# Mutating a nanobody against a DUF3791 protein

The target is a DUF3791 domain-containing protein from Bacillota, and the site is a mostly helical patch in its N-terminal half.

Target sequence: MSEKTQIIFMQARIIRLAAKKWNTDIQKANELLNKYGLLELIEACFETFHTESDQAVFCDLEEILKSKGVDIVAALGE

Starting nanobody (VHH): EVQLQASGGGFVQPGGSLRLSCAASGSISSFVLMGWFRQAPGKEREFVSAISLLSGSESYYADSVKGRFTISRDNSKNTVYLQMNSLRAEDTATYYCAPTDDPTGSSAEPYWGQGTQVTVSS

Predicted structure:
């Protein structure tokens, strides 16, 4: 399976994890992750991220959002 | 609970075409992708194509099928299609649809179903 395809599947898994963890729908989770460039980050850092569990990657992304001052609950409520 | 029904398989000569359908009978709102996979006798299941269920409906293809296969979805959004053109003997397999995050992982197992047989032979 190509690296491009592996990246797409990882992005999809992370979007599903986010929707589940944040108690929101797939579209809203995708929009929030995309707004802050986190889906692009998965692509850019795939060599590192694919060696971690999906849960660990998601935790890293949440810490990035917090470091940017994002209140996830408030952002999803918009 | 979601049920996925793959159909449209058949016998076709090399160079021919088939259109597969994957109909969903429940909510697919928790899925990001809908995918096609295939398995030939004695081989592992392999990824064929996927389409995003998000806005924009981006499509993805295995290298072996690029330019020959086209994935699409109905505007009603409960049916996904795989148009297979320029078929070759190596495309012979049982084709499955599933909302998988990992084409080799167990997350697709509950949705596998019977699949639909595609046989390309002269």
């Amino acid at each position: 399976m190509s690296e491009k395809t592996q990246i797409i599947f990882m992005q999809a898994r992370i979007i599903r994890l986010a929707a589940k963890k944040w108690n929101t729908d797939i579209q809203k989770a995708n929009e929030l992750l995309n707004k802050y460039g986190l889906l692009e980050l998965i692509e850019a850092c795939f060599e590192t991220f694919h060696t971690e569990s999906d849960q660990a990657v998601f935790c890293d992304l949440e810490e990035i959002l917090k470091s940017k001052g994002v209140d996830i609950v408030a952002a999803l409520g918009e | 609970e979601v049920q996925l029904q793959a159909s449209g398989g058949g016998f076709v000569q090399p160079g021919g075409s088939l259109r597969l359908s994957c109909a969903a009978s429940g909510s697919i709102s928790s899925f990001v992708l809908m995918g096609w996979f295939r398995q030939a006798p004695g081989k592992e299941r392999e990824f064929v194509s996927a389409i995003s269920l998000l806005s924009g409906s981006e499509s993805y293809y295995a290298d072996s099928v690029k330019g020959r296969f086209t994935i699409s979805r109905d505007n009603s959004k409960n049916t996904v299609y795989l148009q297979m053109n320029s078929l070759r003997a190596e495309d012979t397999a049982t084709y499955y649809c599933a909302p998988t995050d990992d084409p080799t992982g167990s997350s697709a197992e509950p949705y596998w179903g019977q699949g639909t047989q595609v046989t390309v032979s002269s």

Numbering runs sequentially along each chain, without an antibody scheme. All structures and binding effects here are a prediction model's presumably sensible guesses, and none is measured.

The target presents hydrophobic Ile8, Phe9, Ala12, Ile15 and Ile26, bordered by Arg13, Arg16, Gln27 and Asn30. The binder covers this patch with Val32 and Leu33 in CDR1, Leu54 in CDR2, and framework residues Phe47 and Tyr60, while its CDR3 Asp101 pairs with target Arg16. Each mutant is built on the running best, initially the starting design, and compared with it. All mutations are in the binder.

## Val32→Tyr

Val32 sits among target Ala12, Ile15, Arg16 and Ile26. Tyrosine here is predicted to be severely damaging, and the binder can no longer be placed reliably. The ring is probably too large for the space that valine fills.

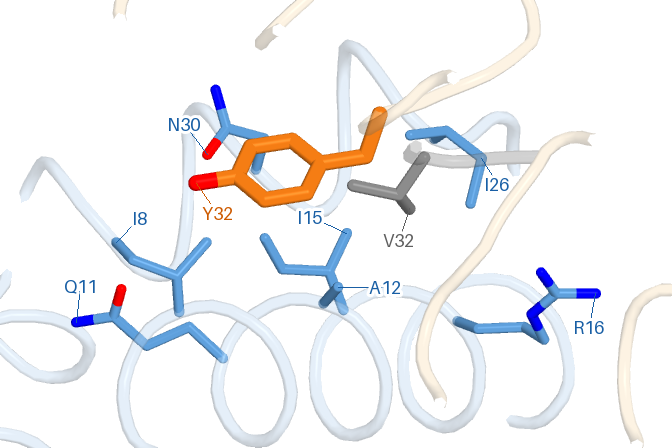
Val32→Tyr near target Ala12, Ile15, Arg16 and Ile26, with the old side chain gray, the new one orange and target residues blue. Throughout, dashed lines are the polar contacts of just the one model drawn; the description keeps to bonds found in a majority of the models.

## Ser29→Glu, Leu33→Ser and Asp101→Ser

In CDR1, Ser29 grazes target Ile26 and Leu33 lies against target Phe9 and Ala12. Asp101 makes the salt bridge to target Arg16. The mutant comes out far behind in the prediction, with no dependable binding geometry. The serines remove both hydrophobic bulk and a complementary charge, and either loss could matter.

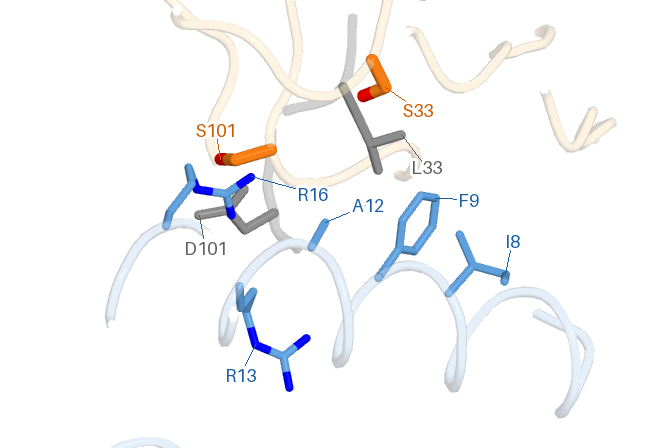
Asp101→Ser and Leu33→Ser with target Phe9, Ala12 and Arg16.

## Ser30→Asn, Leu53→Tyr, Leu54→Phe and Asp101→Glu

Ser30 in CDR1 makes a backbone hydrogen bond to target Arg16, the partner of Asp101. In CDR2, Leu53 skims target Gln27, and Leu54 rests on target Ile26, Gln27 and Asn30. Together the mutations are predicted to be very damaging, leaving the complex uncertain. Glutamate keeps the charge, so its extra length or crowding by the new rings may be responsible.

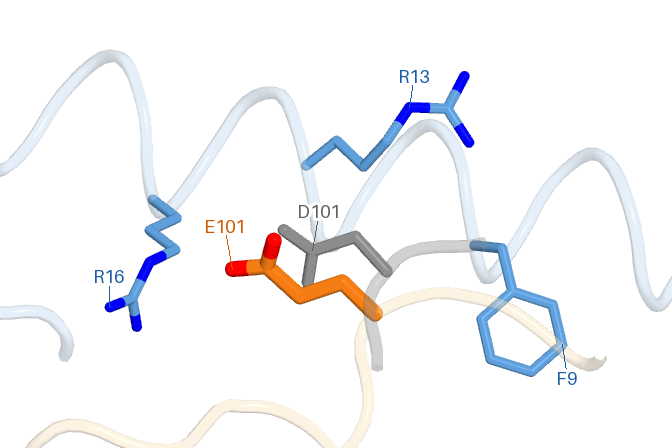
Asp101→Glu beside target Phe9, Arg13 and Arg16.

## Ser29→Val, Leu33→Phe and Asp101→Arg

Ser29 lies at the edge of target Ile26, Leu33 covers target Phe9 and Ala12, and Asp101 pairs with target Arg16. This combination falls far behind in the prediction and has no clear placement. Arginine would bring positive charge toward target Arg13 and Arg16, and phenylalanine may overfill the leucine's space.

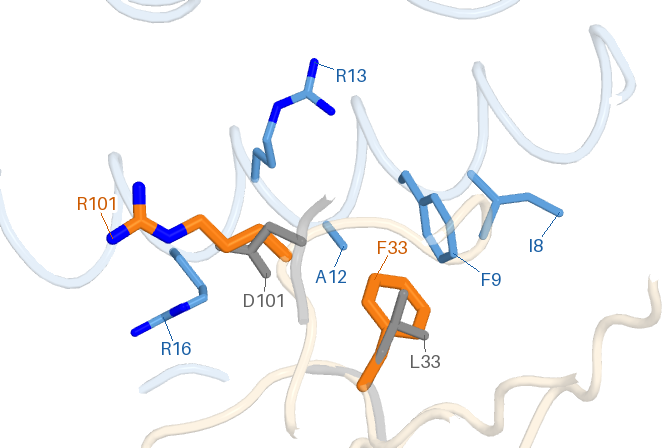
Asp101→Arg and Leu33→Phe laid onto the earlier design's pose, with target Phe9, Arg13 and Arg16.

## Thr100→Pro

Thr100 in CDR3 has no consistent contact with the target. Proline is predicted to be advantageous, and this mutant becomes the running best. Pro100 now sits against target Phe9. Proline rings pack well on aromatic faces, and the restricted backbone may also steady the loop next to binder Asp101.

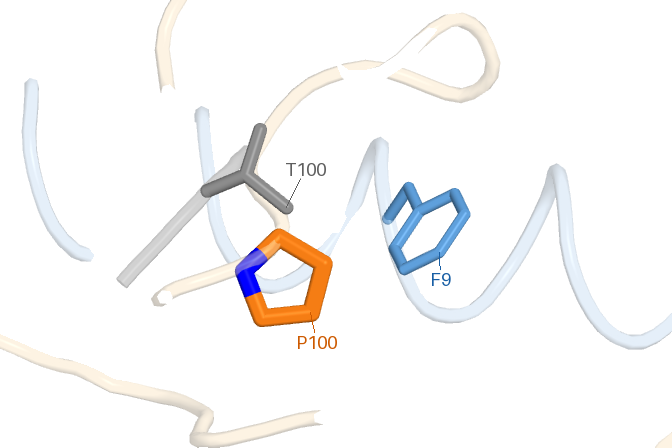
Thr100→Pro with target Phe9.

## Leu33→Met, Pro103→Glu and Thr104→Gln

Leu33 contacts target Phe9 and Ala12. In CDR3, Pro103 lies against target Met1 and Phe9, while Thr104 has no regular partner. The mutant comes out behind in the prediction.

The binder shifts, with Met33 reaching target Ile8 and Phe9 but leaving Ala12, and neither Glu103 nor Gln104 holds a contact. Binder Ala50 meets target Phe9, but Asp101 loses target Arg13 and Arg16. The new packing apparently does not repay what CDR3 gives up.

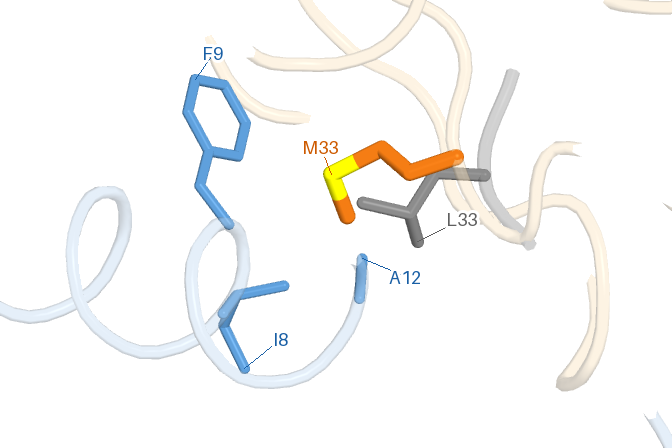
Leu33→Met among target Ile8, Phe9 and Ala12.

## Phe31→Val, Leu54→Pro and Ser55→His

Phe31 in CDR1 brushes target Ile26, and Ser55 in CDR2 brushes target Gln27. Leu54 sits more firmly on target Ile26, Gln27 and Asn30. The prediction puts this mutant far behind, without settling on an orientation. Proline is a plausible cause, since it shortens the side chain and could bend CDR2, but it is not tested alone.

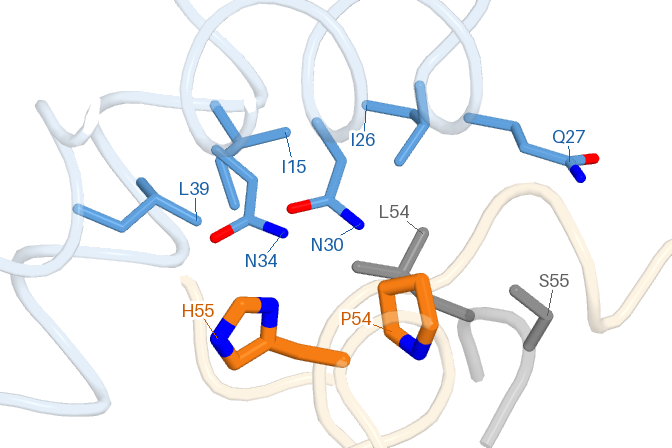
Leu54→Pro and Ser55→His near target Ile26, Gln27 and Asn30.

## Val32→Asn

Valine's branched hydrocarbon side chain contacts target Ala12, Ile15, Arg16 and Ile26. Asparagine, similar in size but polar, is predicted to be strongly damaging.

Asn32 hydrogen-bonds to the backbone of target Ala12 and loses Ile15. The binder also moves, separating its Asp101 from target Arg13 and Arg16. The hydrogen bond probably cannot pay for stripping water from an amide in such a hydrophobic spot.

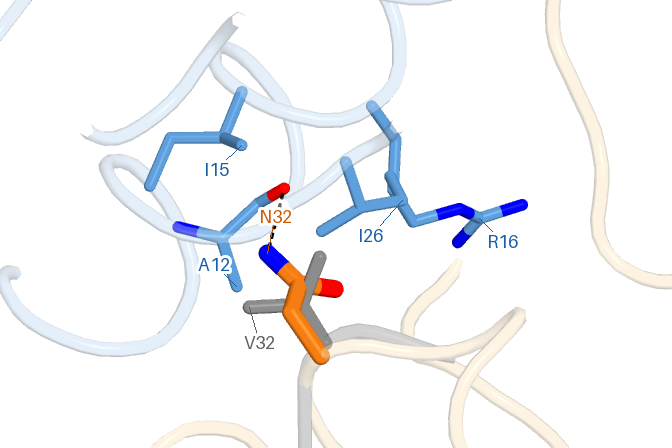
Val32→Asn with target Ala12, Ile15, Arg16 and Ile26.

## Phe31→Arg, Leu53→Pro and Thr104→Asp

Phe31 and Leu53 make only glancing contact with target Ile26 and Gln27, respectively, and Thr104 has no steady contact. The mutant lands far behind in the prediction, with an unreliable interface. Such light contacts do not explain the loss, though proline might distort CDR2 or target Arg16 might repel the new arginine.

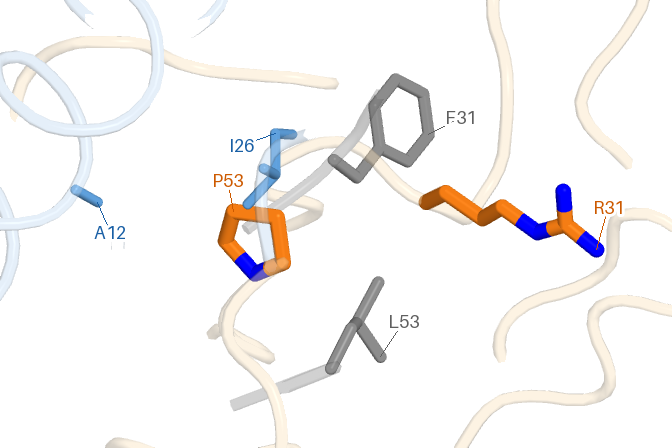
Phe31→Arg and Leu53→Pro with target Ala12 and Ile26.

## Leu33→Phe, Pro100→Ser and Thr104→Ser

Leu33 and Pro100 share target Phe9, with Leu33 also reaching target Ala12. Thr104 has no lasting partner. These mutations are predicted to be highly damaging, and no trustworthy complex emerges. Enlarging one neighbor of Phe9 while making another small and polar may spoil the fit around its ring.

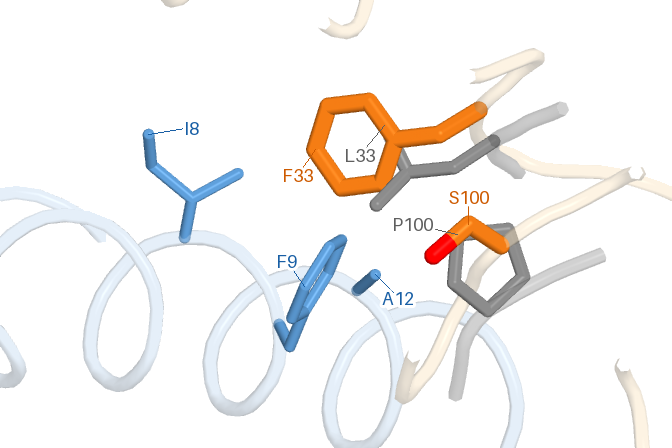
Leu33→Phe and Pro100→Ser around target Ile8, Phe9 and Ala12.

## Val32→Leu

Val32 occupies the hollow formed by target Ala12, Ile15, Arg16 and Ile26. Leucine adds just one carbon, yet comes out far behind in the prediction, with the binder's position in doubt. Alongside tyrosine and asparagine, this suggests that the hollow needs a compact shape as well as a nonpolar surface.

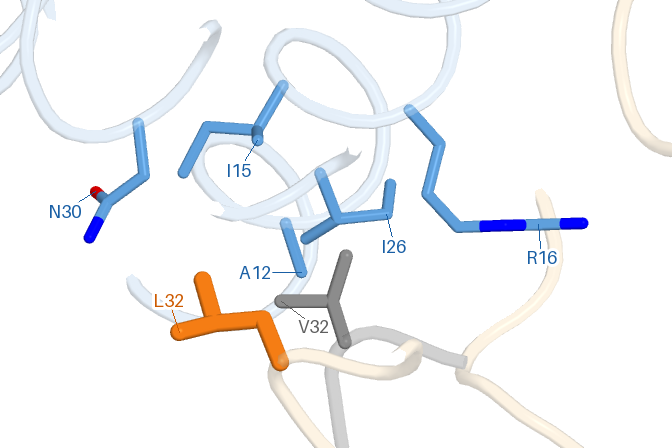
Val32→Leu among target Ala12, Ile15, Arg16 and Ile26.

## Ser30→Tyr, Val32→Ile and Leu54→Gln

In the running best, Ser30 only skims target Arg16 and Ile26. Val32 fills its hollow, and Leu54 covers target Ile26, Gln27 and Asn30. The set is predicted to be very damaging and yields no convincing arrangement. Even isoleucine may be too large at position 32, although the other mutations could equally be responsible.

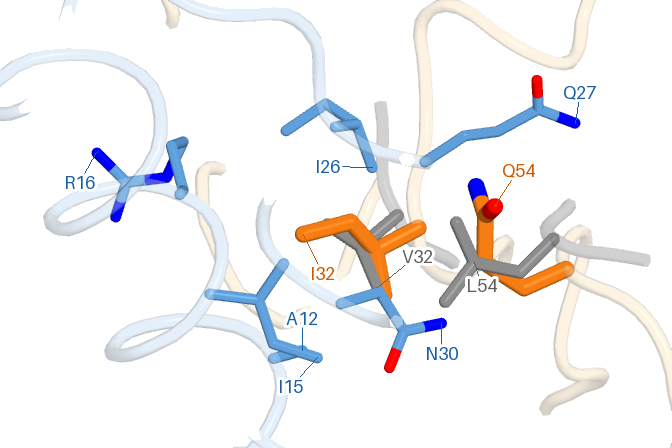
Val32→Ile and Leu54→Gln with target Ile15, Ile26, Gln27 and Asn30.

## Ser55→Thr, Pro100→Leu and Asp101→Trp

Ser55 lightly touches target Gln27, and Pro100 rests on target Phe9. Besides its salt bridge to target Arg16, Asp101 has packing and a backbone hydrogen bond with target Arg13. In the prediction, this mutant ends up behind.

Thr55 gains hydrogen bonding to target Gln27, but Leu100 only grazes target Ala12, and Trp101 hardly reaches target Phe9 and Arg13. The CDR3 losses seem to outweigh the CDR2 gain. Larger side chains do not necessarily make more contact.

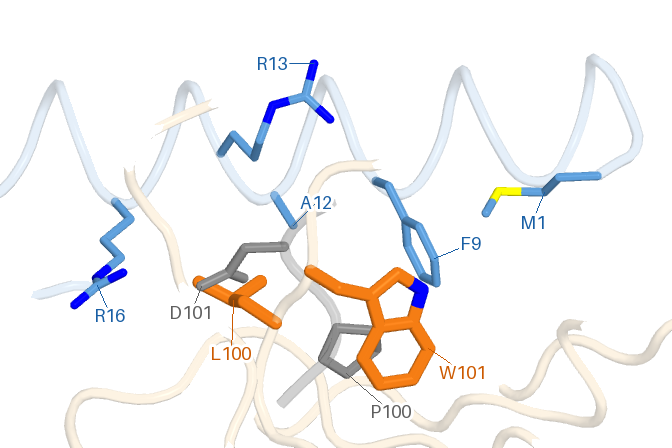
Asp101→Trp and Pro100→Leu near target Phe9, Ala12, Arg13 and Arg16.

## Leu33→Phe, Ser55→Thr and Pro100→Tyr

Leu33 and Pro100 both lie against target Phe9, while Ser55 just reaches target Gln27. The mutations are predicted to be severely damaging, and the binding geometry is unresolved. The added rings may crowd Phe9. Every mutant with Leu33→Phe has fallen far behind, though always with other mutations present.

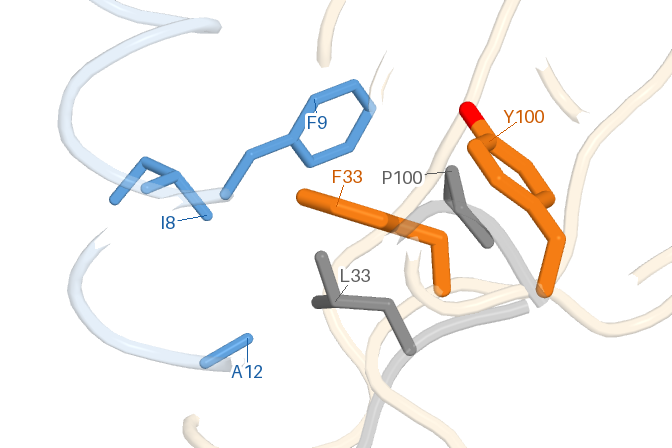
Leu33→Phe and Pro100→Tyr with target Ile8, Phe9 and Ala12.

## Leu54→Thr, Asp101→Trp and Pro103→Tyr

Leu54 contacts target Ile26, Gln27 and Asn30, Asp101 engages target Arg13 and Arg16, and Pro103 meets target Met1 and Phe9. This mutant comes out far behind in the prediction, lacking a credible placement. Disturbing CDR2 and CDR3 together probably removes too much support.

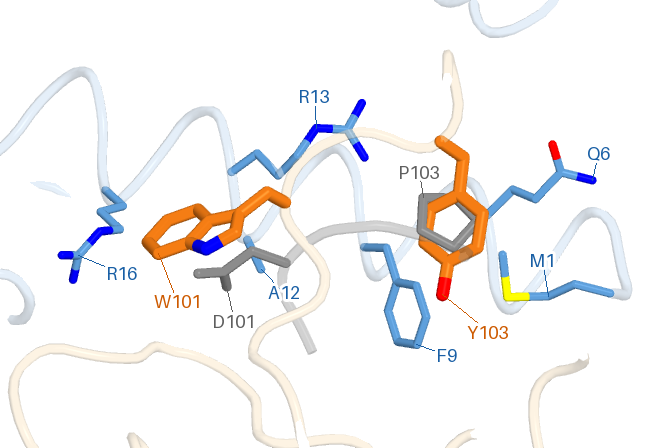
Asp101→Trp and Pro103→Tyr beside target Met1, Phe9, Arg13 and Arg16.

## Ser30→Ile, Leu54→Ala and Asp101→Thr

Ser30 sits at the fringe of target Arg16 and Ile26, Leu54 covers the patch around target Gln27, and Asp101 holds target Arg13 and Arg16. The combination is predicted to be damaging.

Ile30 stays peripheral, Ala54 loses the leucine's contacts, and Thr101 merely brushes target Arg13. The binder shifts, bringing its Ala50 onto target Phe9, its Pro100 onto target Arg13, and its Asp102 into a hydrogen bond with the backbone of target Asp54. These gains apparently fail to offset losing both the leucine packing and the salt bridge.

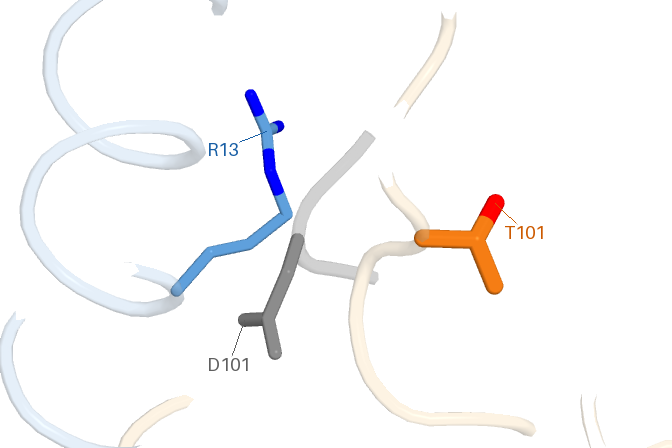
Asp101→Thr near target Arg13, with the old binder laid onto the new pose.

## Ser30→Asp, Ala50→Ser, Leu53→Phe and Asp101→Gln

Ser30 grazes target Arg16 and Ile26, Ala50 in CDR2 has no stable contact, and Leu53 skims target Gln27. Asp101 engages target Arg13 and Arg16. The mutant comes out ahead in the prediction, and all four mutations enter the running best.

Ser50 lies against target Phe9, Phe53 brushes target Ile26, and Asp30 remains peripheral. Gln101 gives up the salt bridge, so that bond is evidently dispensable here. Binder Pro100 gains target Arg13, and binder Asp102 hydrogen-bonds to the backbone of target Asp54 despite their like charges. Binder Lys66 also moves away from the similarly charged target Lys4.

Those indirect gains appear in the previous mutant too, so the contacts do not fully explain the result. Keeping Leu54 and placing Asp30 near target Arg16 may help.

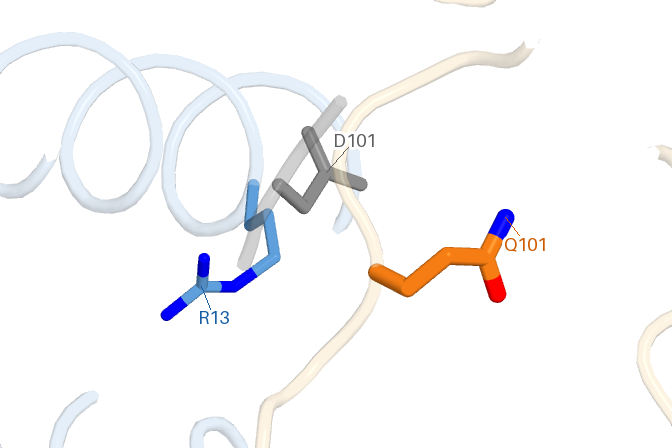
Asp101→Gln near target Arg13, with the old binder overlaid on the new pose.

## Phe31→His, Ser55→Asn and Gln101→Asp

Phe31 now rests on target Arg16, while Ser55 and Gln101 make slight contact with target Gln27 and Arg13, respectively. This set is predicted to be advantageous and is carried forward as the running best.

His31 keeps the packing on target Arg16 and adds a hydrogen bond to it. Asp101 restores the salt bridge and fits against target Ala12, Arg13 and Arg16. Backbone hydrogen bonds link Asn55 to target Gln27 and Asp30 to target Arg16. Binder Pro103 replaces Pro100 on target Arg13, while Ser50 leaves target Phe9 and Phe47 leaves target Met1. The fuller polar network around Arg16 is a likely benefit, though no mutation is isolated.

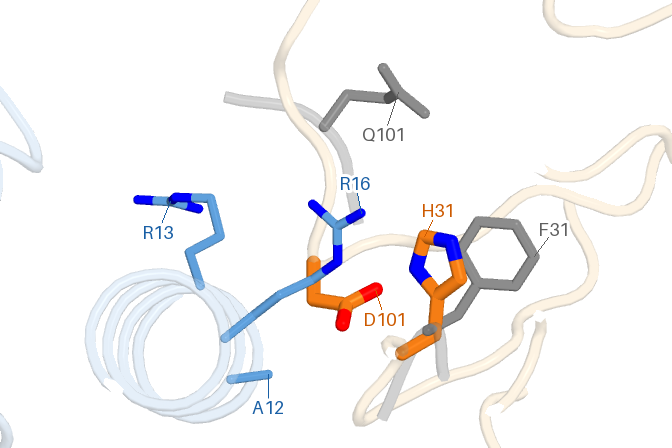
Gln101→Asp and Phe31→His with target Ala12, Arg13 and Arg16, the old binder laid onto the new pose.

## Ser29→Asn, Phe53→Trp and Pro100→Gly

Ser29 brushes target Ile26, Phe53 now makes a backbone hydrogen bond to target Gln27, and Pro100 sits on target Phe9. The prediction places this mutant behind.

Asn29 and Trp53 keep their predecessors' contacts, but Gly100 scarcely reaches target Phe9 and Arg13. Binder Phe47 regains target Met1, and binder Tyr60 loses target Lys4. Losing proline's ring and stiffness is the simplest reading, consistent with Thr100→Pro on its own.

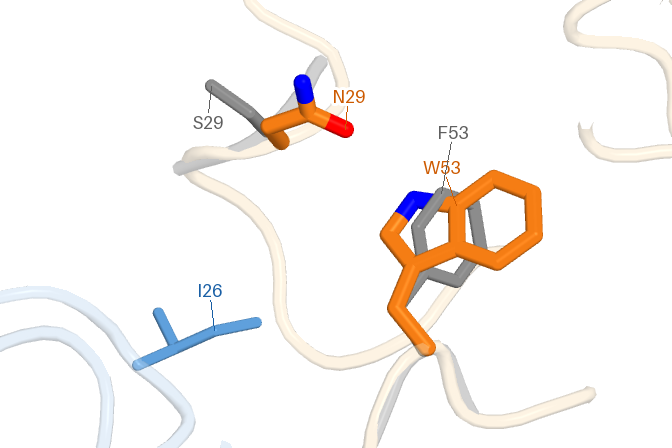
Phe53→Trp and Ser29→Asn with target Ile26.

## The overall best and what this target wants

The best design carries Ser30→Asp, Phe31→His, Ala50→Ser, Leu53→Phe, Ser55→Asn and Thr100→Pro, with position 101 back at aspartate. It comes out far ahead of the start in the prediction, and its interface is modelled with confidence.

Final sequence: EVQLQASGGGFVQPGGSLRLSCAASGSISDHVLMGWFRQAPGKEREFVSSISFLNGSESYYADSVKGRFTISRDNSKNTVYLQMNSLRAEDTATYYCAPPDDPTGSSAEPYWGQGTQVTVSS

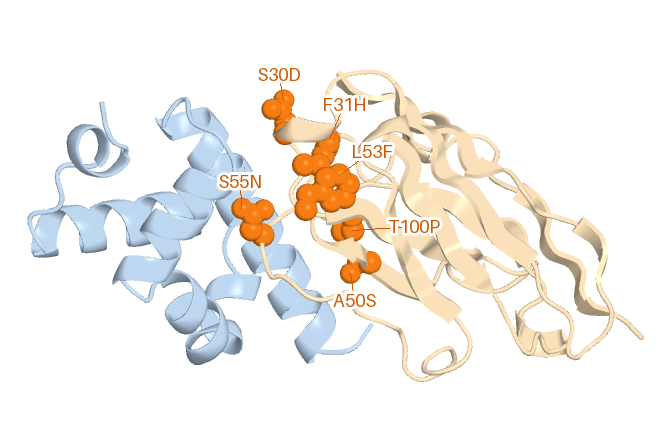
The whole final complex, with the target pale blue, the binder pale orange and side chains that differ from the start as orange spheres.

The predictions favor a closely fitted hydrophobic center. Binder Val32 has the clearest support, since tyrosine, asparagine and leucine each fall far behind on their own. Target Phe9 is surrounded by binder Leu33, Phe37, Phe47 and Pro100, and that proline is the only gain shown in isolation. Binder Leu54 covers target Ile26, Gln27 and Asn30, while Tyr60 covers target Lys4 and Ile8. Leucine looks preferable at both 33 and 54, although that evidence comes from combined mutations.

At the rim, the predictions favor polar partners for target Arg16: an aspartate at binder position 101, a hydrogen-bonding ring at 31 and a backbone bond from 30. The salt bridge appears useful, but a design can advance without it. Target Gln27 takes backbone hydrogen bonds from binder positions 53 and 55.

The clearest thing to avoid is a larger or polar side chain at binder position 32. With less certainty, the predictions also argue against aromatic bulk at 33, replacing Pro100, proline at 53 or 54, and tryptophan or arginine at 101.